# A nanobody against a 2OG-Fe(II) oxygenase

A surface that mixes aromatic rings with charged groups poses an awkward chemical problem. A binder must cover the rings while supplying partners for any polar atoms it takes out of water. That was the problem at this site on a 2OG-Fe(II) oxygenase from Pseudomonadota.

Target sequence, possibly a single domain: MTANKELRVIEHFYDAAESDSIYRRLLLEQNWPDNRYSVAGREFMLPRLQTWHADPGISYSYSNNLLQTRSWTPLLSDIRQKIEHFLNFSFNSVLVNLYRNGEDYVGWHADNEAELGERPFIASLTLGATRRFAFRHKKTAENGSILLGSGTLLVMQPDFQHHWLHSIPIDSELTQGRINLTFRKVIVPK

Starting nanobody (VHH): QVQLQESGGGLVQAGSSLRLACAATGSTFGIDVMGWYRQAPGKQRGMVAIITIGGTTAYADSVKGRFTISRDNAKNTVYLQMNSLKPEDTATYYCHAQDPPGGSPFGSDEEYWGQGTQVTVSS

Co-folded model of the target and the binder:
């Protein structure tokens, strides 16, 4: 496990009992849609399920799809407030990802879109199964990983997205699900 | 980061068969969709066949029943079996691979292209 100076890991941000309770509530509350993406005009299933929530006036656009923006729920609002208080930072959106089992994943990417600003500050809460968070340097190919267990808050510091790609690799033997809440501040034009 | 290398092209007579292969190397984790596109001179590049890591396939109408795409996930290799070739199948055939969209709500897909392999079908 290689330390990364642009990642901050807060284990037990929620304790085990709280994490398990929040996980089960989110499974039931989120009304998970079939999320899809397009290749050559054909639709395919994402290798995970997602819901997107944001403040009024913020819309989501995802490659060749427009994901429906939902309002904050009481549960998601409570989680946001705890994270905002702890970090002394405000967020206006959350992407909620369900990895149903170890075959669900996200490939190498960075959160470096213009809508997130030049140096985004991003907080990611893990609930449920422990999954490996892999990172790789864009220029040097330096790499590493950390295990993100239930109740862990990962903070991706402002320059992380500029320097690193990250992923959640397939874990073929894992049958338990993971929910990730990724909090971002979308830049509203004005 | 991902390199795609095609093989199996060539010059054949109408009615013949060819089998194309495309091997992906490098940081291949996360690639879901692989496939073949083709471009004849003066035409736009168009999809021929695609296959997901789970085995779901799609074909252009012009090749259905004649072409079969398959995939060996352990080798990160995709194949195109081309039967009953016609002169109108003459084109440069490009291998393509694509990650699903990332976790960012505003992110774009990563996609990769091979250099292409020529298939020429004489009448």
């Amino acid at each position: 496990m290689t330390a990364n100076k642009e990642l901050r890991v807060i284990e037990h941000f929620y304790d085990a009992a709280e994490s398990d309770s929040i996980y089960r509530r989110l499974l039931l509350e989120q009304n998970w849609p079939d999320n899809r993406y397009s290749v050559a005009g054909r639709e395919f299933m994402l290798p995970r399920l997602q819901t997107w929530h944001a403040d009024p006036g913020i819309s989501y656009s995802y490659s060749n799809n427009l994901l429906q923006t939902r309002s904050w729920t009481p549960l998601l609002s409570d989680i946001r407030q705890k994270i905002e208080h702890f970090l002394n930072f405000s967020f206006n959106s959350v992407l909620v990802n369900l990895y149903r089992n170890g075959e669900d994943y996200v490939g190498w990417h960075a959160d470096n879109e213009a809508e997130l600003g030049e140096r985004p500050f991003i907080a990611s809460l893990t609930l449920g199964a422990t999954r490996r968070f892999a990172f790789r340097h864009k220029k040097t190919a330096e790499n590493g990983s950390i295990l993100l267990g239930s109740g862990t808050l990962l903070v991706m510091q402002p320059d992380f997205q500029h320097h690193w790609l990250h992923s959640i690799p397939i874990d073929s033997e894992l049958t338990q699900g993971r929910i990730n809440l990724t909090f971002r501040k979308v830049i509203v034009p004005k | 980061q991902v390199q795609l290398q095609e093989s199996g092209g060539g010059l054949v007579q109408a009615g013949s068969s060819l089998r194309l292969a495309c091997a992906a190397t490098g940081s291949t984790f996360g690639i879901d969709v692989m496939g073949w596109y083709r471009q004849a001179p003066g035409k736009q590049r168009g999809m021929v066949a695609i296959i997901t890591i789970g085995g779901t396939t799609a074909y252009a109408d012009s090749v259905k029943g004649r072409f079969t795409i398959s995939r060996d996930n352990a080798k990160n290799t995709v194949y195109l079996q081309m039967n009953s070739l016609k002169p109108e199948d003459t084109a440069t055939y490009y291998c393509h691979a694509q990650d699903p969209p990332g976790g960012s709500p505003f992110g774009s897909d990563e996609e990769y292209w091979g250099q292409g392999t020529q298939v020429t079908v004489s009448s």

Residues are numbered sequentially along each chain, not by an antibody scheme. All structures were computed, and every change in binding reflects how a prediction model judged the interface, not a measurement.

In the starting complex, the binder's CDR1 lay against target Tyr105 and Ile170, and CDR2 against target Arg42 and Phe44. CDR3 made the most extensive contact. Its Pro100-Pro101-Gly102-Gly103-Ser104-Pro105-Phe106 segment ran from target Tyr37, past Arg48 and His109, to Trp52 and Leu116. Each mutant was compared with the parent, meaning the best design up to that point.

## S27I and T56N

S27I in CDR1 and T56N in CDR2 left predicted affinity about the same. Binder Ser27 had hydrogen-bonded to target Arg136, which isoleucine, lacking a hydroxyl, only grazed. Binder Asn56 reached target Phe44, where threonine had made no steady contact. Gains and losses may have cancelled, and the parent was kept.

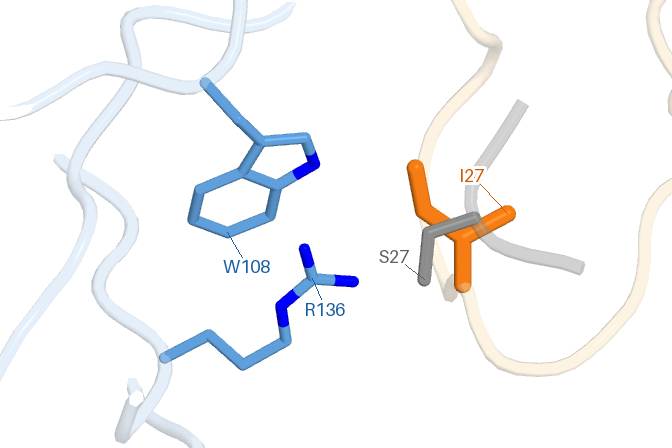
S27I near target Trp108 and Arg136, with the old side chain gray, the new one orange and target residues blue. These views use one predicted model apiece and draw its polar contacts as dashes; the text follows the consensus of the predictions, so the two can differ.

## S104P

The CDR3 replacement S104P was predicted to diminish binding, and it was dropped. Binder Ser104 had rested on target Asp111 and hydrogen-bonded to Glu113. The mutant could not be placed reliably on the target. Proline has neither a hydroxyl nor a backbone NH, so it plausibly suited these acidic neighbours poorly.

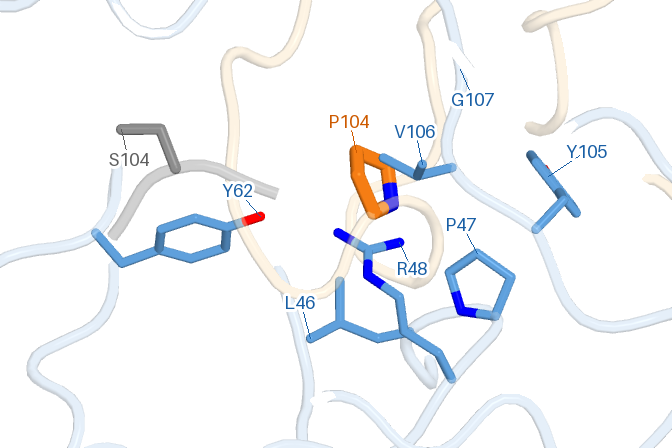
S104P laid onto the parent's pose, with target residues including Arg48, Tyr62 and Tyr105.

## G102R, S104T, P105L and F106P

With G102R, S104T, P105L and F106P in CDR3, predicted affinity was lower. In the parent, the binder's Gly102 backbone bonded to target Arg48 and Tyr62, while binder Pro105 and Phe106 both covered target Trp52. No dependable pose emerged after these residues and Ser104 were replaced, and no single replacement could be blamed. The parent stayed.

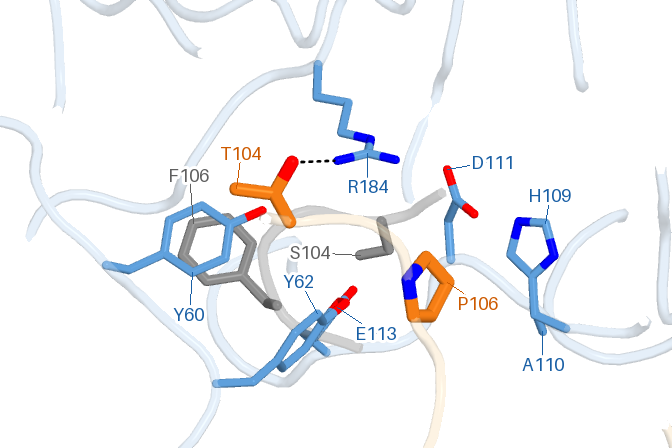
S104T and F106P with target residues including His109, Asp111, Glu113 and Arg184.

## F29L and T52L

The mutant carrying F29L in CDR1 and T52L in CDR2 was predicted to bind more weakly and was set aside. Binder Phe29 had occupied a patch that included target Tyr105, Pro169 and Ile170, and binder Thr52 had touched target Phe44. Leucine would seem compatible with both nonpolar surfaces, but the pose was too uncertain to explain the decline.

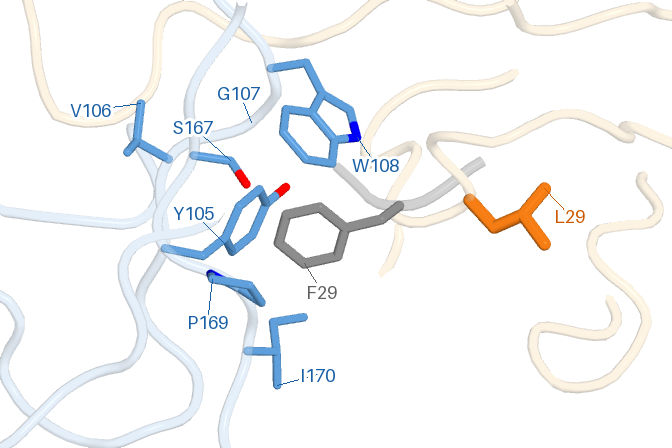
F29L laid onto the parent's pose, near target Tyr105, Trp108, Pro169 and Ile170.

## A58G and G102A

Combining A58G in CDR2 with G102A in CDR3 lowered predicted affinity, so neither was retained. The first removed the methyl group that had met target Arg42. The second added one where the binder's backbone bonded to target Arg48 and Tyr62. Lost packing or a strained turn could have been responsible, but there was no trustworthy pose to decide between them.

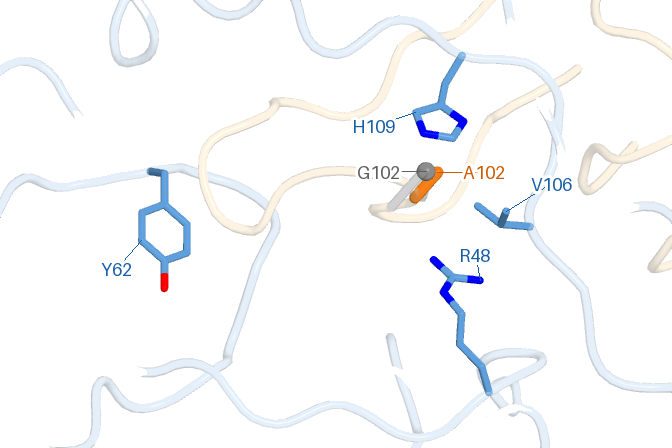
G102A with target Arg48, Tyr62, Val106 and His109.

## D32N and D109S

D32N in CDR1 and D109S in CDR3 were predicted to boost binding, and this mutant became the parent. Binder Asn32 preserved the aspartate's hydrogen bond to target Tyr37. Binder Asp109 had only skimmed target Tyr37, Ser38 and Ser63, and serine made no lasting contact. Binder Phe29 actually lost some packing, so the contacts did not explain the gain. Shedding negative charge may have helped.

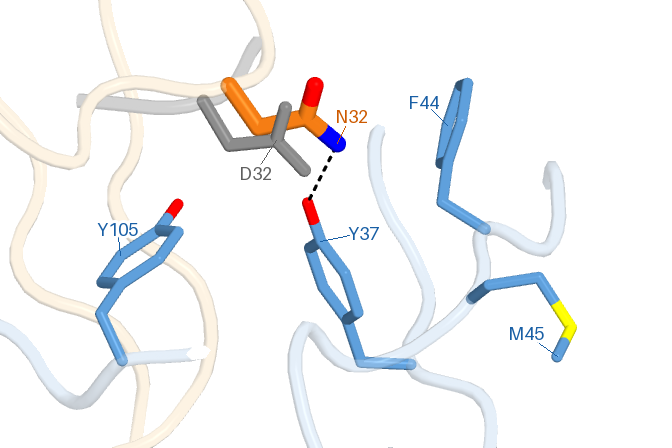
D32N with target Tyr37, Phe44, Met45 and Tyr105.

## Q98N and G103A

Predicted affinity was lower after the CDR3 replacements Q98N and G103A, which were discarded. Binder Gln98 had lain against target Val39, and the backbone of binder Gly103 had bonded to target His109 and Arg184. The mutant's placement was uncertain. The shorter amide may have fallen short, or the added methyl may have hindered the backbone's approach.

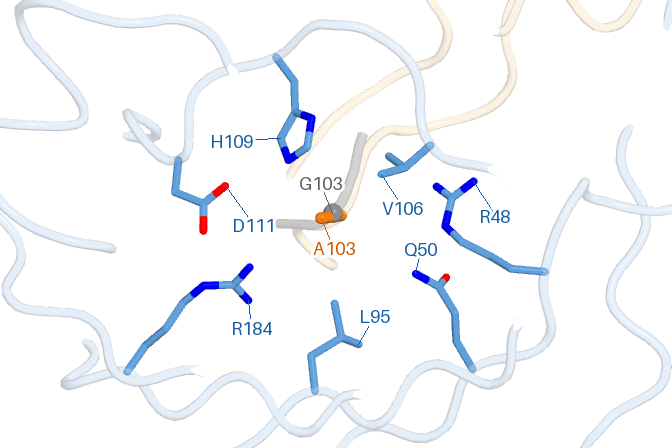
G103A with target residues including Arg48, His109 and Arg184.

## D99L

D99L in CDR3 was predicted to make the nanobody bind more tightly, and it entered the parent. Aspartate had brushed target Tyr37, and leucine brushed both Tyr37 and Trp108. Meanwhile, binder Phe29 left target Trp108 and settled against Tyr105, Ser167 and Ile170. With so little direct contact, the benefit may have come from this rearrangement or from removing another charge.

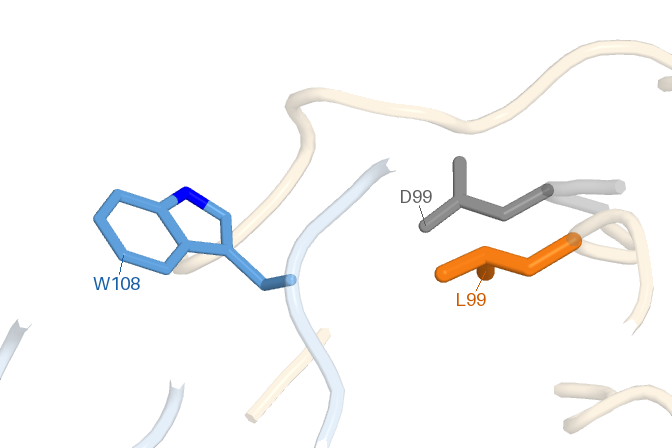
D99L beside target Trp108.

## G30A

G30A in CDR1 was predicted to diminish binding sharply and was rejected. Binder Gly30 had made only light contact with target Tyr105 and Gly107, yet with alanine the complex could no longer be modelled with confidence. Glycine permits backbone angles that other residues disfavor, so its value may have lain in shaping the loop.

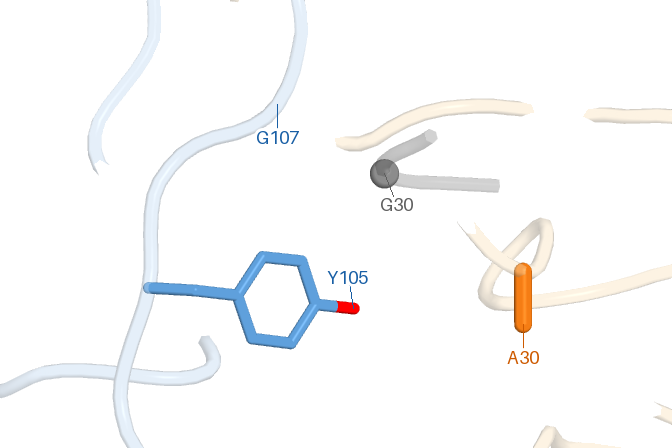
G30A laid onto the parent's pose, beside target Tyr105 and Gly107.

## S108T

S108T in CDR3 made no appreciable difference to predicted affinity. Binder Ser108 had been in marginal contact with target Asn64, and threonine had no steady partner. The position appeared peripheral, and the parent kept its serine.

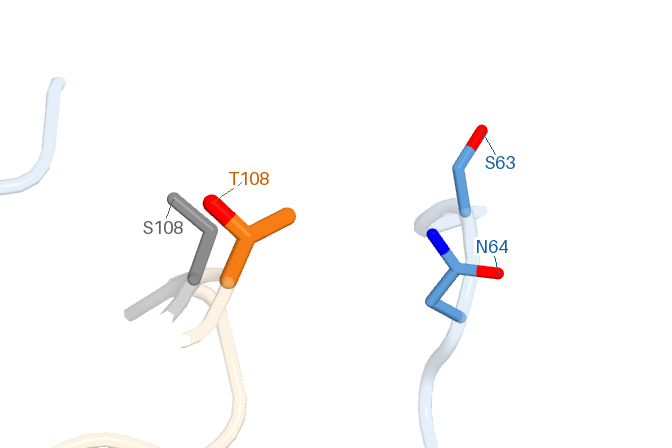
S108T near target Ser63 and Asn64.

## T52E, I53R, Q98H and G107S

Predicted affinity was higher with T52E and I53R in CDR2 and Q98H and G107S in CDR3, and all were carried forward. Binder Gln98 had touched target Val39 and bonded to the Ser38 backbone. His98 instead hydrogen-bonded to target Tyr37 and packed against Tyr37, Val39 and Phe44, as suits a ring that is both flat and polar.

Binder Arg53 reached target Tyr105 and Ile170, where isoleucine had made no steady contact. Binder Glu52 loosened the contact with target Phe44, and binder Ser107 remained at the fringe of target Glu113. The new histidine and arginine contacts were plausible sources of the gain, though neither was tested alone.

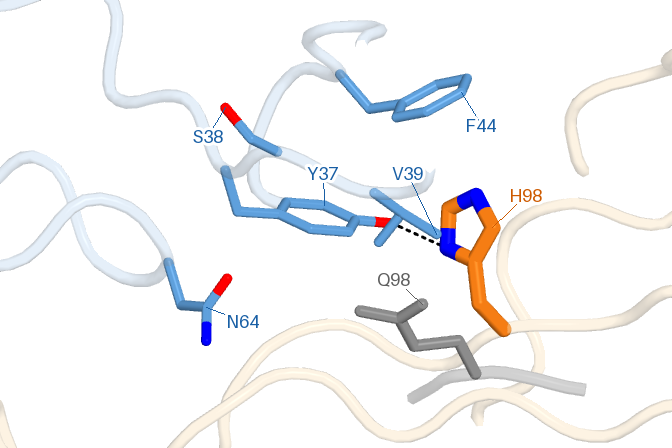
Q98H with target Tyr37, Ser38, Val39, Phe44 and Asn64.

## G30S and G102Y

The pairing of G30S in CDR1 with G102Y in CDR3 was predicted to bind more weakly, leaving the parent in place. Binder Ser30 kept the glycine's backbone bond to target Tyr105, so a side chain could fit there. Binder Tyr102 packed against target Val106, Gly107 and His109 but lost the backbone bond to Arg48. The added packing may not have repaid that loss, although Ser30 could also have carried a cost.

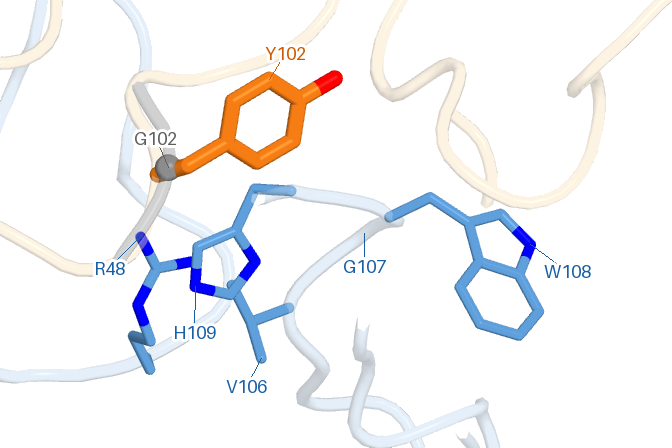
G102Y with target Arg48, Val106, Gly107, Trp108 and His109.

## F29D and L99D

F29D in CDR1, together with the CDR3 reversion L99D, was predicted to boost binding and gave the next parent. Binder Phe29 had spread over a patch including target Tyr105, Trp108, Pro169 and Ile170. Asp29 contacted only Trp108 but formed a hydrogen bond to it, as a carboxylate can with an indole NH. Binder residue 99 grazed target Tyr37 before and after, and binder Pro101 gained packing on target Leu46. Evidently, neither the broad aromatic contact nor Leu99 was essential in this background.

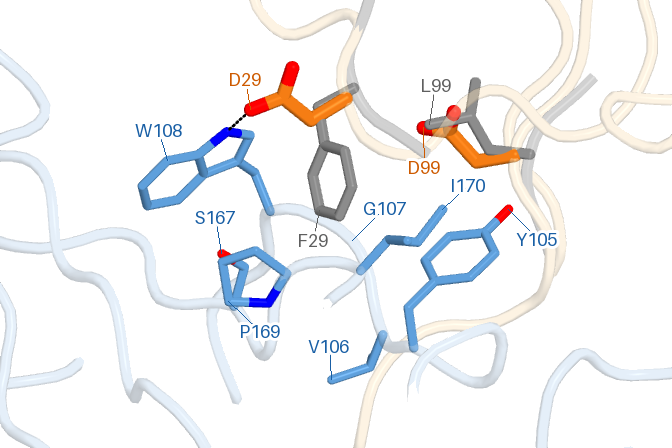
F29D and L99D with target residues including Tyr105, Trp108 and Ile170.

## P100L and P105V

Predicted affinity was far lower with P100L and P105V in CDR3, and the prolines were kept. Binder Leu100 still met target Tyr37 and Pro47, and binder Val105 still met target Trp52. Farther away, binder Ser27, Gly30 and Arg53 lost their respective contacts with target Arg136, Tyr105 and Ile170. Proline restricts the backbone, so the parent's rings may have held CDR3 in a shape that let the other loops engage.

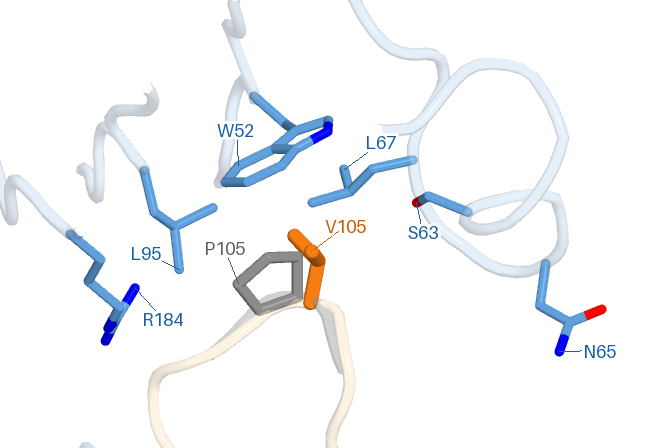
P105V with target residues including Trp52, Leu95 and Arg184.

## G30P, P100Y, G102P and S109A

G30P in CDR1, with P100Y, G102P and S109A in CDR3, was predicted to bind much more weakly and was not adopted. Binder Pro30 lost the backbone bond to target Tyr105. Yet binder Tyr100 added packing on that tyrosine, binder Pro102 kept the bond to target Arg48 while reaching His109, and binder Ala109 settled on target Tyr37. The hydrogen bonds from binder Ser27 and Asn32 also disappeared, suggesting that the extra packing did not compensate for a disturbed CDR1.

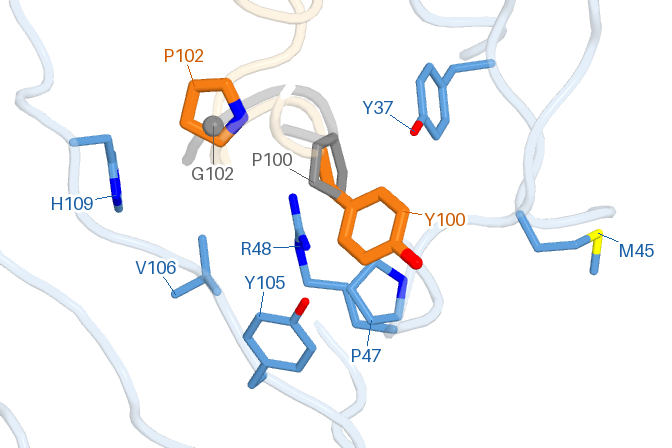
P100Y and G102P with target residues including Tyr37, Pro47, Arg48 and Tyr105.

## V33W

Predicted binding was essentially unchanged by V33W in CDR1, so the parent stood. Tryptophan packed on target Phe44, as valine had. Neighbouring binder Asn32 gained contact with target Tyr105 but lost its hydrogen bond to Tyr37. The larger ring was accommodated without a net return.

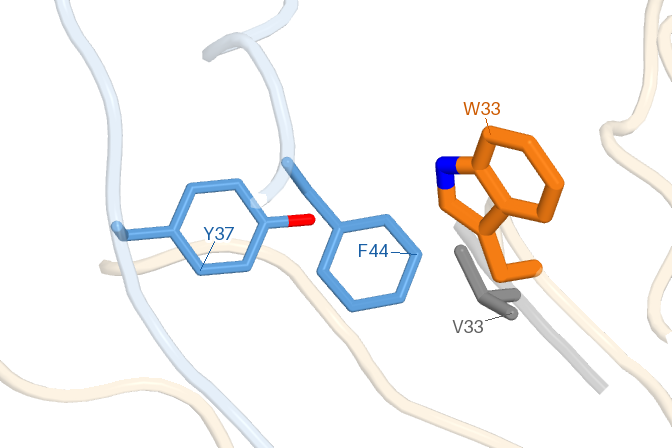
V33W with target Tyr37 and Phe44.

## D29Y, P100Y, G102L and P105Y

D29Y in CDR1, with P100Y, G102L and P105Y in CDR3, was predicted to diminish binding greatly, and the mutant was abandoned. It removed the binder aspartate bonded to target Trp108, the prolines resting on target Tyr37 and Trp52, and the glycine bonded to target Arg48. No reliable pose was obtained. Crowding or a changed loop shape was plausible, but the individual effects could not be separated.

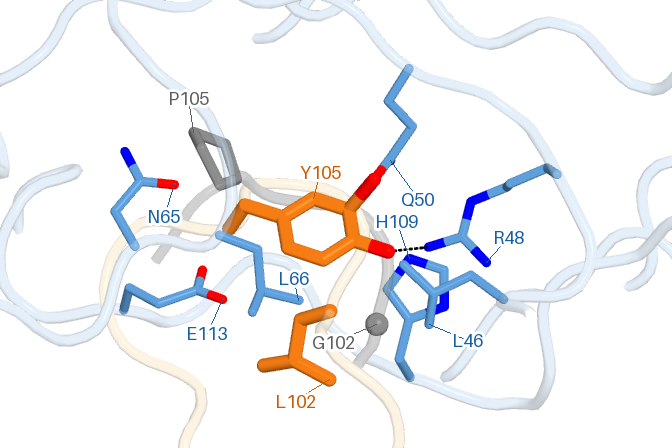
P105Y and G102L with target residues including Leu46, Arg48, His109 and Glu113.

## E110K

With E110K in CDR3, predicted affinity was higher, and the replacement was kept. Binder Glu110 had made no steady contact, while lysine lightly touched target Trp108 and His109. Such slender contacts hardly explained the gain. Reversing the charge may have suited a region that also held target Asp111 and Glu113, although no salt bridge was seen.

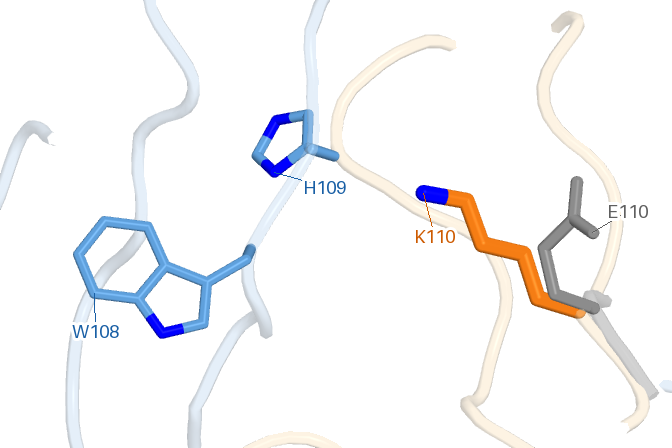
E110K beside target Trp108 and His109.

## The final design

The E110K mutant was the best design overall. It had a confidently modelled interface and was predicted to bind far more tightly than the starting nanobody, from which it differed by F29D, D32N, T52E, I53R, Q98H, G107S, D109S and E110K.

Final sequence: QVQLQESGGGLVQAGSSLRLACAATGSTDGINVMGWYRQAPGKQRGMVAIIERGGTTAYADSVKGRFTISRDNAKNTVYLQMNSLKPEDTATYYCHAHDPPGGSPFSSSKEYWGQGTQVTVSS

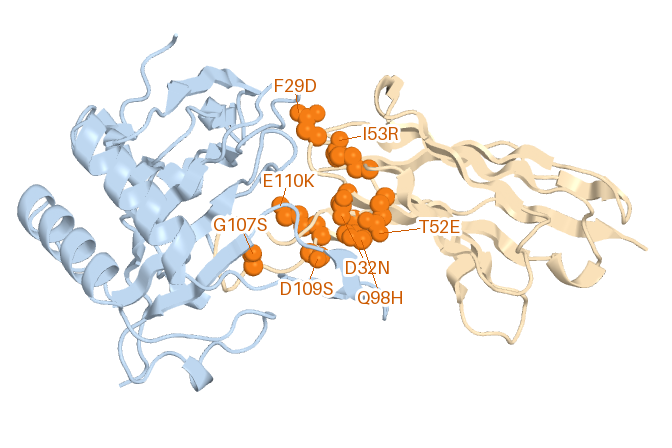
The final complex, with the target pale blue, the binder pale orange and side chains that differ from the start as orange spheres.

## What the target wants

The predictions favored an intact CDR3 core from binder Pro100 to Phe106. Its prolines covered target Tyr37, Leu46, Pro47 and Trp52, and its glycines offered backbone hydrogen bonds to target Arg48, His109 and Arg184. Binder Ser104 supplied a small polar partner for target Glu113, while binder Phe106 laid an aromatic ring against target Trp52, Tyr62, Leu116 and Val186. Every mutant that altered this segment had lower predicted affinity, though only Ser104 was replaced alone.

Around that core, the predictions favored binder Gly30 beside target Tyr105, a polar ring at binder position 98 against target Tyr37, Val39 and Phe44, and the long side chain of binder Arg53 reaching target Ile170. Small hydrogen-bonding groups served at binder positions 27, 29 and 32, though the support for positions 29, 32, 53 and 98 came from combined replacements. Lysine was preferred to glutamate at binder position 110, while extra bulk at 33 or 108 brought no predicted benefit. The changes to avoid, on these predictions, were replacing Gly30 and trading the CDR3 glycines and prolines for other side chains, even ones that preserved or extended local packing.